# Reshaping a nanobody against methylenetetrahydrofolate reductase

The target was methylenetetrahydrofolate reductase from Enterobacterales, an enzyme of folate metabolism, and the sequence used may represent a single domain. Its binding site combined a largely hydrophobic group of strand residues, a helical patch bearing phenylalanines, and loops offering both polar and nonpolar side chains.

Target sequence: MNGISFEINAVSENNNGVELLKSLVEFTETLNPLFYTVNTEIGMMPQAATFDTCMVLKQYTGKKIIPHIAINNKDECELDCILSRYINAGISSLFLIRGDKHIPGAEKSFNYAIDLIRYCRENFREAEIRAAIYPDFHKETVSPAEERYWIKEKAGFGIREFICQFCLNSDAISHLKQTGGHDIRIVPSLFPLVNFSFIEKFTKANGIGYPSWIRKTISDPSLVSVTDEGIALTRFFIRSALSESGRLHLFTLNNPDLLKKIFSETV

Starting nanobody: QLQLVESGGGLVQAGGSLRLSCTASGSTFKMGWFRQGPGKEREFVAYIDWLSGSTYYADSVKGRFTISRDNAKNTLYLQMNSLKSEDTAVYYCAANTDYFGASFDVWGKGTRVTVSS

This is the structural model for those sequences.
Amino acid sequence: MNGISFEINAVSENNNGVELLKSLVEFTETLNPLFYTVNTEIGMMPQAATFDTCMVLKQYTGKKIIPHIAINNKDECELDCILSRYINAGISSLFLIRGDKHIPGAEKSFNYAIDLIRYCRENFREAEIRAAIYPDFHKETVSPAEERYWIKEKAGFGIREFICQFCLNSDAISHLKQTGGHDIRIVPSLFPLVNFSFIEKFTKANGIGYPSWIRKTISDPSLVSVTDEGIALTRFFIRSALSESGRLHLFTLNNPDLLKKIFSETV
Amino acid sequence: QLQLVESGGGLVQAGGSLRLSCTASGSTFKMGWFRQGPGKEREFVAYIDWLSGSTYYADSVKGRFTISRDNAKNTLYLQMNSLKSEDTAVYYCAANTDYFGASFDVWGKGTRVTVSS
């Protein structure tokens, strides 16, 4: 299945976490993914969980493994150390994000993802960099013109691939593809659509469009467990993204059994 | 916007148990517990990824504390067993609303836990 990449949540390095990753990758490798991403560590947690997860994954796949690296409240020295550690371990493809301004910490030299991208491009020139993009606007973005501005600025540093925030509106994604010029790729992303209550609340909280036809399709929008309807809806958006973009970045939720359900049947 | 309301704090004897709850007014990608002891900095306790159910614990609480969720009630729980005097703290619920990030950007007001010896 060409065109799919997977996001893996960082795990504890204990035997249960390692066995989970092994089971997950054994299945996802049958789908021939383009690469794996590993989400960043949360907040004030030890930074090692994402790195350790990457090292474990390298044992089970030859595919690229792309850590998320967030600024949050880190200063330049901390970020340089993190970047150096990945490069020295043979991880040279990176997903750079700003993170959250509200984390308490030292006064920061980096305020936006573009600052980290610039630093990495200047000091780690061989690194391949991916960045985030927001089809329904980042909650801090004032206008469509401002989001297009940031796309162009990041592309100016050689970024060629952007991973979209969750978006259920294909027209918004198509508009962004037209914006960035001809040398960039906009990759839609999706998490399995198996918790309808979560989807509705999450889209509302983040200002993400929630198409009315989805509500008409769902027999019980209060359901919070895996259902046949959720699996079917997930398959629909997977096929749609691959048909329209040739690409999809799929959150695994670290749940191989759920992925087997999603990919085990054609309708 | 998103609000987090903790409950379940109180006074408990060493070796005892307590269950904390946190109800969210909206959906989040990750939720977790942090704590701040007397004269100490706020420290991580546990988090759960709301969709996947993946959990992570601080070393100091592994095997004693269990984080869990009720998706229908949009509620996060922390079951605290074998409590020690060192667990005395204000416990904060926190949530991550950034799709790609790992930061906690929404915080509750906290609930006090006192473990007496």

None of these nanobodies was made or assayed; every structure and outcome was computed. Residues are numbered sequentially along each chain, with no antibody numbering scheme. Each candidate was built from and compared with the reference, meaning the best design up to that point.

## 1. S52W and D98N

Binder S52 rested against target L253, while binder D98 only grazed target G99 and Y134. With tryptophan and asparagine in their places, predicted engagement of the target waned.

The candidate could not be placed reliably, so there were no new contacts to interpret. An indole may have been too bulky at position 52, but its effect could not be separated from the loss of charge at 98.

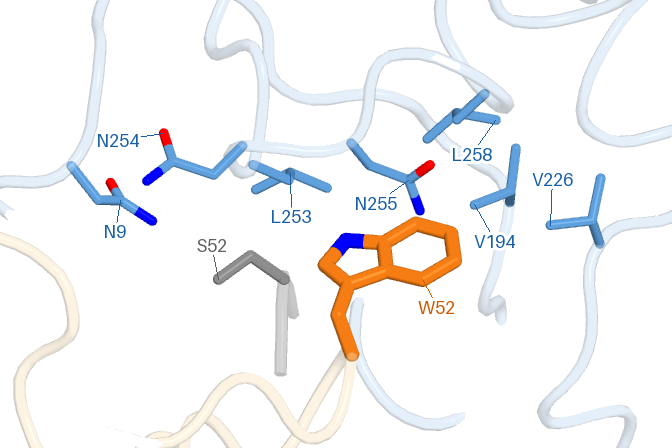
S52W is shown near target N9, L253 and N254, with the old side chain gray, the new one orange and target residues blue. Only one of the repeated predictions is pictured each time, with dashes for its possible hydrogen bonds; a bond that most other predictions lack is treated as absent in the text.

## 2. D49T and Y99S

Binder D49 hydrogen-bonded to target N9. Binder Y99 lay among target Q165, F166, F191, F202 and F251 and hydrogen-bonded to S189. After both replacements, the modelled interaction lost strength against the reference.

No dependable binding geometry emerged. Shrinking tyrosine to serine plausibly left a gap among the target's aromatic rings, although D49T may also have contributed.

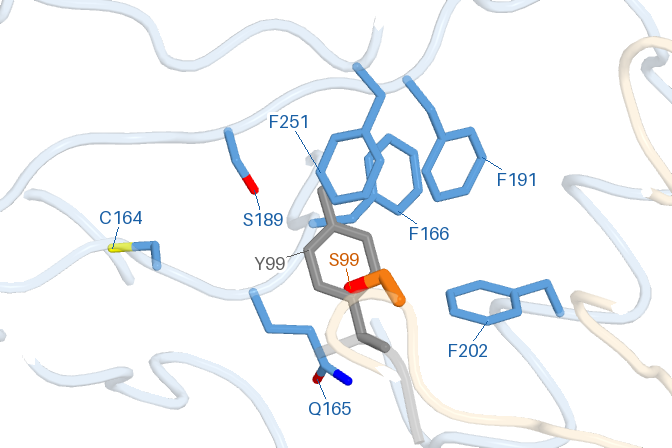
Y99S is shown with target Q165, F166, S189 and F251.

## 3. F100I

Binder F100 sat against target F95, A132, Y134, I163, C164 and Q165, and its backbone hydrogen-bonded to H68. In the F100I candidate, the computed bond with the target was weaker than in the reference.

Its position on the target was uncertain. Isoleucine is hydrophobic too, so the result suggested that this pocket also needed the reach or flat shape of a ring.

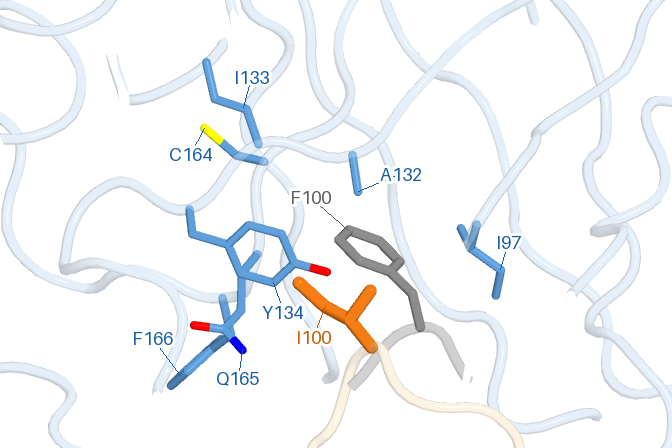
F100I is laid onto the earlier design's pose, beside target A132, Y134, C164 and Q165.

## 4. S103M

Binder S103 hydrogen-bonded to target N72 and leaned on target D100. Put simply, S103M was predicted to make the nanobody stick less tightly.

There was no trustworthy complex to inspect. Exchanging a small hydroxyl for a long nonpolar chain probably suited these polar loop residues poorly.

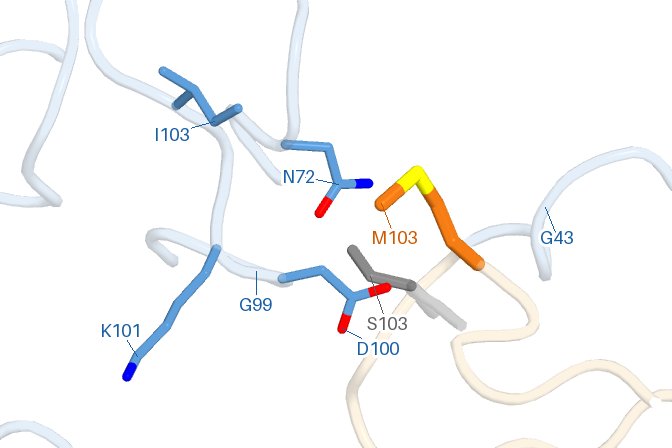
S103M is shown with target N72, G99 and D100.

## 5. Y99W

This replacement enlarged binder Y99, whose ring met the target's phenylalanine cluster and which hydrogen-bonded to target S189. For the Y99W candidate, predicted affinity declined.

The binding mode was unresolved. Tryptophan is wider and lacks tyrosine's hydroxyl, so crowding or loss of the polar contact could have been responsible. The starting nanobody remained the reference.

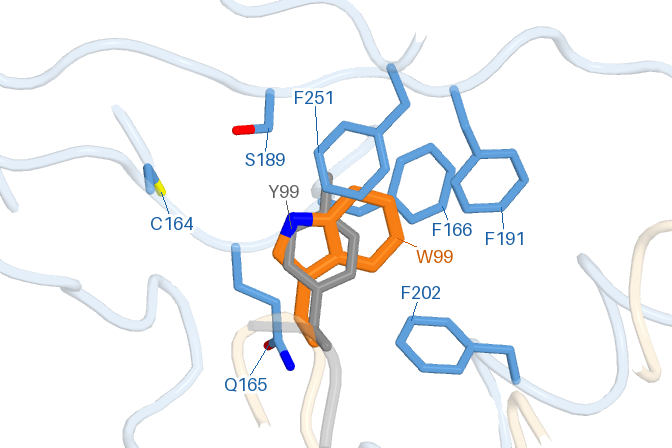
Y99W is shown among target F166, S189, F191, F202 and F251.

## 6. F100W

Here tryptophan replaced binder F100, in the pocket lined by target F95, A132, I163 and their neighbours. Predicted engagement of the target intensified, and this candidate became the reference.

W100 kept most of the old packing, extended it to target H68 and F251, and hydrogen-bonded to target E7. Elsewhere, binder N96 met target I42, and the backbone of binder A102 bonded to target N72. Binder D105 no longer sat near the like charge of target D100, while binder Y99 lost its packing against target S189. Taken with the isoleucine result, this suggested that a larger aromatic surface filled the pocket better, with the indole NH available to a polar partner.

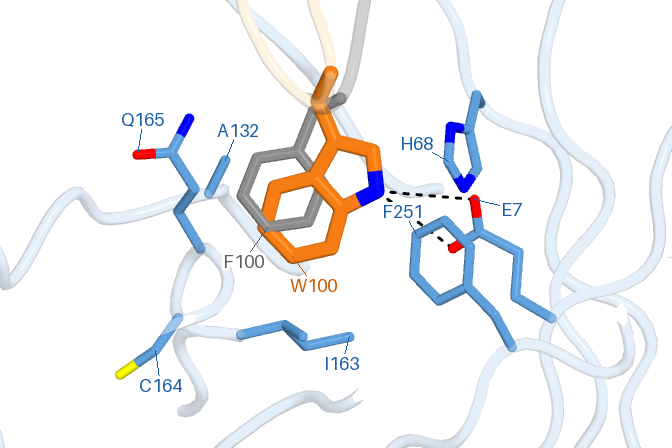
F100W is shown with target E7, H68, I163 and F251.

## 7. F29R and S52G

Binder F29 nestled against target F191, F198 and F202, and binder S52 against target L253. With arginine at 29 and glycine at 52, the computed interaction lost strength against the reference.

R29 touched only target F251, and G52 scarcely reached L253. The backbone of binder T97 gained a hydrogen bond to target N206, but binder N96 and W100 lost their links to target I42 and E7, respectively. Placing a charge among phenylalanines was probably costly, though either replacement could have caused the decline.

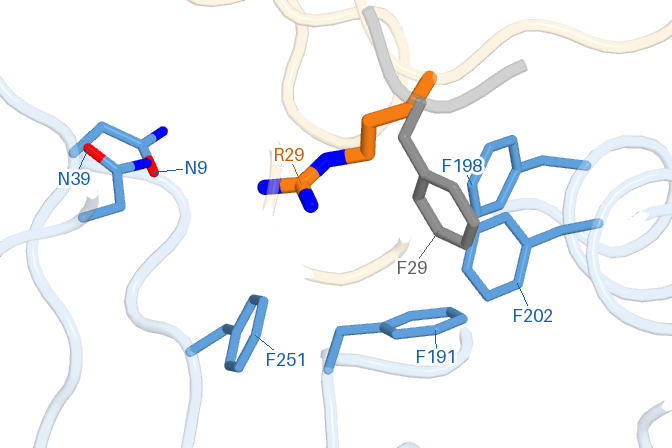
F29R is shown with target F191, F198, F202 and F251.

## 8. Y99Q

In the reference, binder Y99 contacted target Q165, F166, F191 and F251, with no hydrogen bond to S189. In the Y99Q candidate, the modelled bond with the target was stronger, and the replacement was kept alongside F100W.

Q99 still lay against target Q165 and F251, and it hydrogen-bonded to S189 and the backbone of F166. Despite the aromatic surroundings, this position apparently benefited from a slender side chain long enough to deliver an amide to those polar groups. Neither serine nor tryptophan offered that combination.

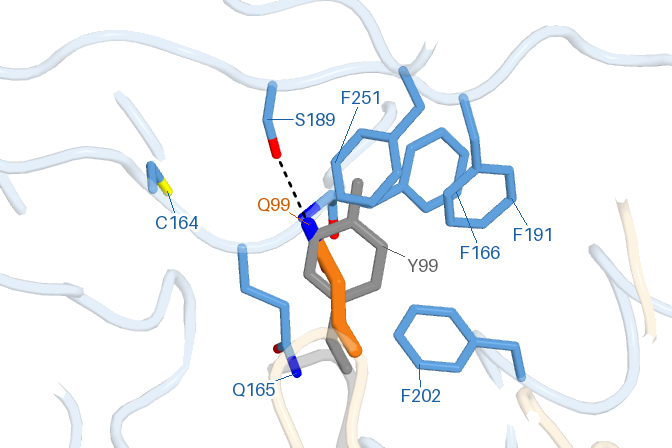
Y99Q is shown with target Q165, F166, S189 and F251.

## 9. F29W

Binder F29, still against target F191, F198 and F202, was replaced by tryptophan. Predicted affinity improved, and F29W was carried forward.

W29 retained those partners and also reached target F251, so the broader ring probably covered the hydrophobic patch more completely. Binder W50 regained contact with target F198, binder Y56 met target A10, and the backbone of binder T97 bonded to target N206. Binder S27 gave up its contact with F198.

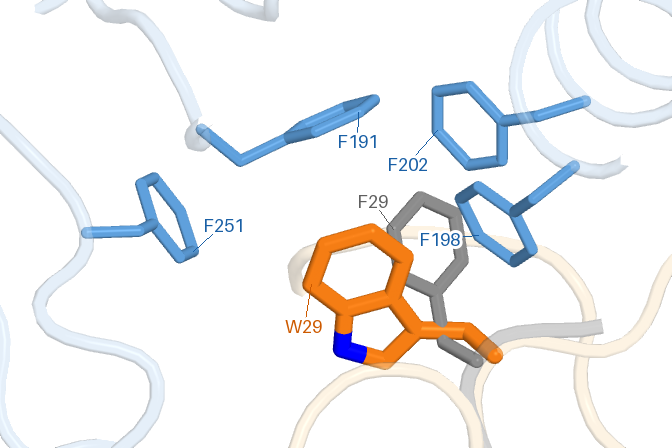
F29W is shown beside target F191, F198, F202 and F251.

## 10. S54G and F104I

Binder S54 only brushed target N9 and N254, while binder F104 rested on target I42. With glycine and isoleucine at these positions, computed engagement intensified, and both replacements entered the reference.

G54 had no persistent partner. I104 lay against target I42 and G43, and its backbone hydrogen-bonded to target D100. Binder S103 gained contact with target G99, and binder D98 lost a hydrogen bond to target H138. Binder W100 left target H68 and switched its hydrogen bond from E7 to Y134.

The smaller isoleucine may have let its loop settle closer to the target. Glycine could also have helped by easing a turn, however, and neither replacement was tried alone.

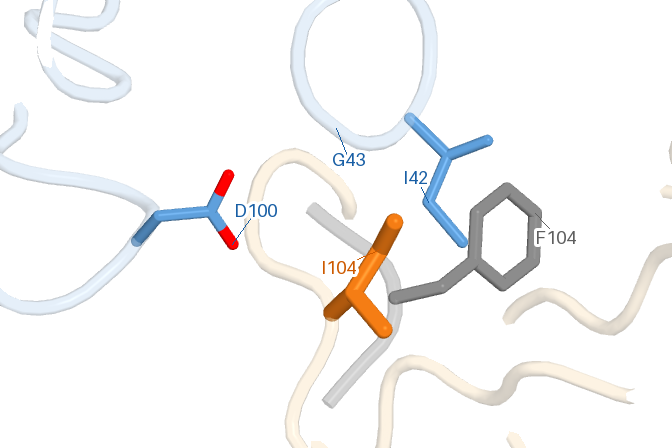
F104I is shown with target I42, G43 and D100.

## 11. S52G

By now binder S52 hydrogen-bonded to target N9 as well as touching L253. Put simply, S52G was predicted to make the nanobody stick far less tightly.

G52 made no lasting contact. Binder L51 came away from target F191 and F198, and binder N71 from target V224. Binder D49 picked up a hydrogen bond to N9, and binder W50 met target F191 and N195, evidently without compensating. The serine probably both held the target and positioned the neighbouring leucine. This also made S52G a plausible contributor to the decline in candidate 7.

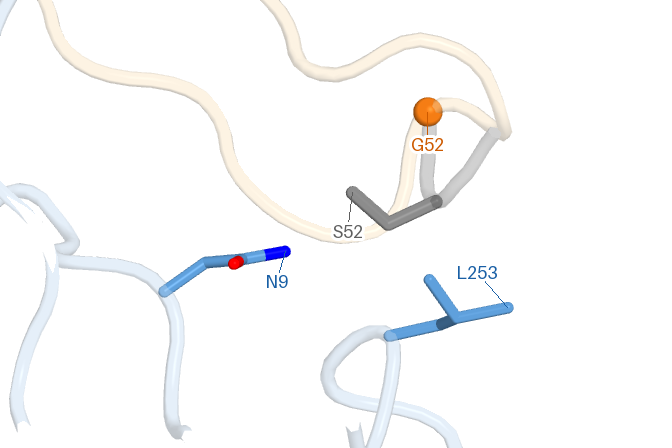
S52G is shown with target N9 and L253.

## 12. Q99N

Binder Q99 touched target Q165, F166 and F251 and hydrogen-bonded to S189 and the F166 backbone. For the Q99N candidate, which had the same amide on a shorter stem, expected affinity declined.

N99 lay against target F202 and F251 and made neither hydrogen bond, suggesting that glutamine's extra methylene supplied the necessary reach. Among other shifts, binder S27 and K30 lost their bonds to the target backbone, and binder W100 returned from target Y134 to E7.

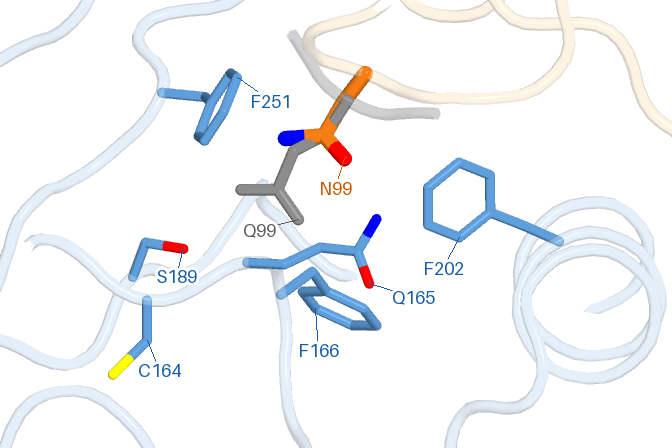
Q99N is shown with target F166, S189, F202 and F251.

## 13. K30T

Binder K30 hydrogen-bonded to the backbone of target T40 and lay along I42. With threonine there, predicted engagement waned sharply.

T30 kept the I42 contact but lost the hydrogen bond. Binder S27 and S52 also lost their bonds to target F202 and N9, and binder F44 left target M45. New contacts, including a bond from binder S103 to target D100, did not make up the difference. Lysine's long reach may have secured an alignment on which distant contacts depended.

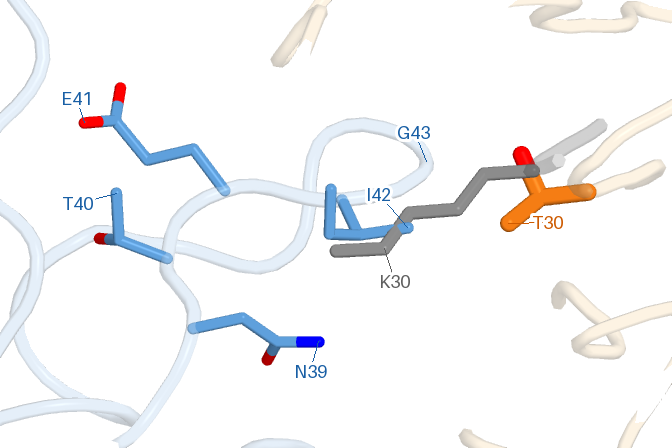
K30T is shown beside target T40, E41 and I42.

## 14. G101I

Binder G101 made only glancing contact with target T40, E41 and I42. In the G101I candidate, the computed bond with the target was weaker than in the reference.

I101 reached target H138, and binder D98 bonded to target Q165. However, binder S27, Q99 and W100 lost their hydrogen bonds to target F202, S189 and Y134, respectively. A branched residue probably restricted a loop that needed glycine's freedom to seat its neighbours.

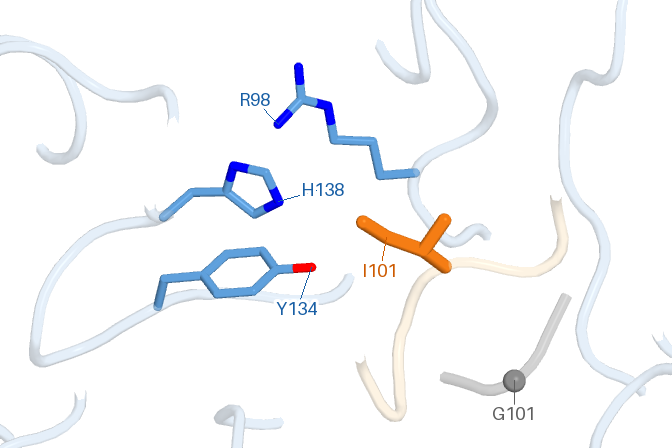
G101I is shown near target R98, Y134 and H138, with the old binder laid onto the new pose.

## The final design

The best design was candidate 10, carrying F29W, S54G, Y99Q, F100W and F104I. Its predicted binding was far better than that of the starting nanobody, and its interface was modelled with confidence.

Final sequence: QLQLVESGGGLVQAGGSLRLSCTASGSTWKMGWFRQGPGKEREFVAYIDWLSGGTYYADSVKGRFTISRDNAKNTLYLQMNSLKSEDTAVYYCAANTDQWGASIDVWGKGTRVTVSS

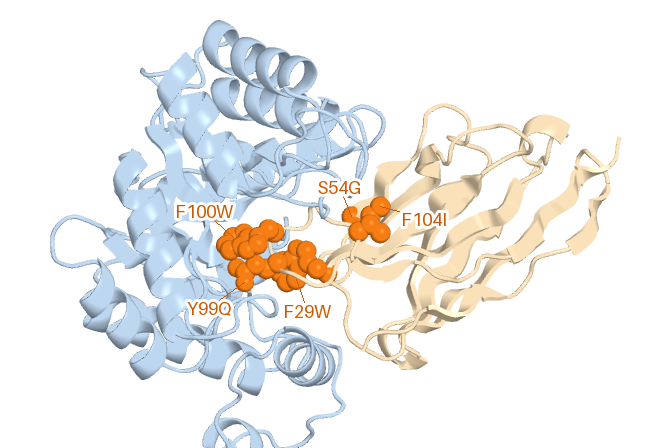
The whole final complex shows the target in pale blue, the binder in pale orange and the side chains that differ from the start as orange spheres.

## What this target wants from a binder

The predictions favored tryptophan at binder positions 29 and 100, one covering the target's phenylalanine patch and the other filling the pocket over its strands. At binder position 99 they favored glutamine, which reached target S189 and the F166 backbone.

They also favored keeping binder K30 and S52, whose replacement brought the largest losses, along with the small loop residues G101 and S103. Isoleucine at 104 and glycine at 54 were supported only as a pair.

The choices to avoid, on these predictions, were tryptophan or asparagine at 99, isoleucine at 100 or 101, methionine at 103, and shortening the side chain at 30 or 52. Arginine at 29, tryptophan at 52 and serine at 99 were suspect too, although each appeared only alongside another replacement.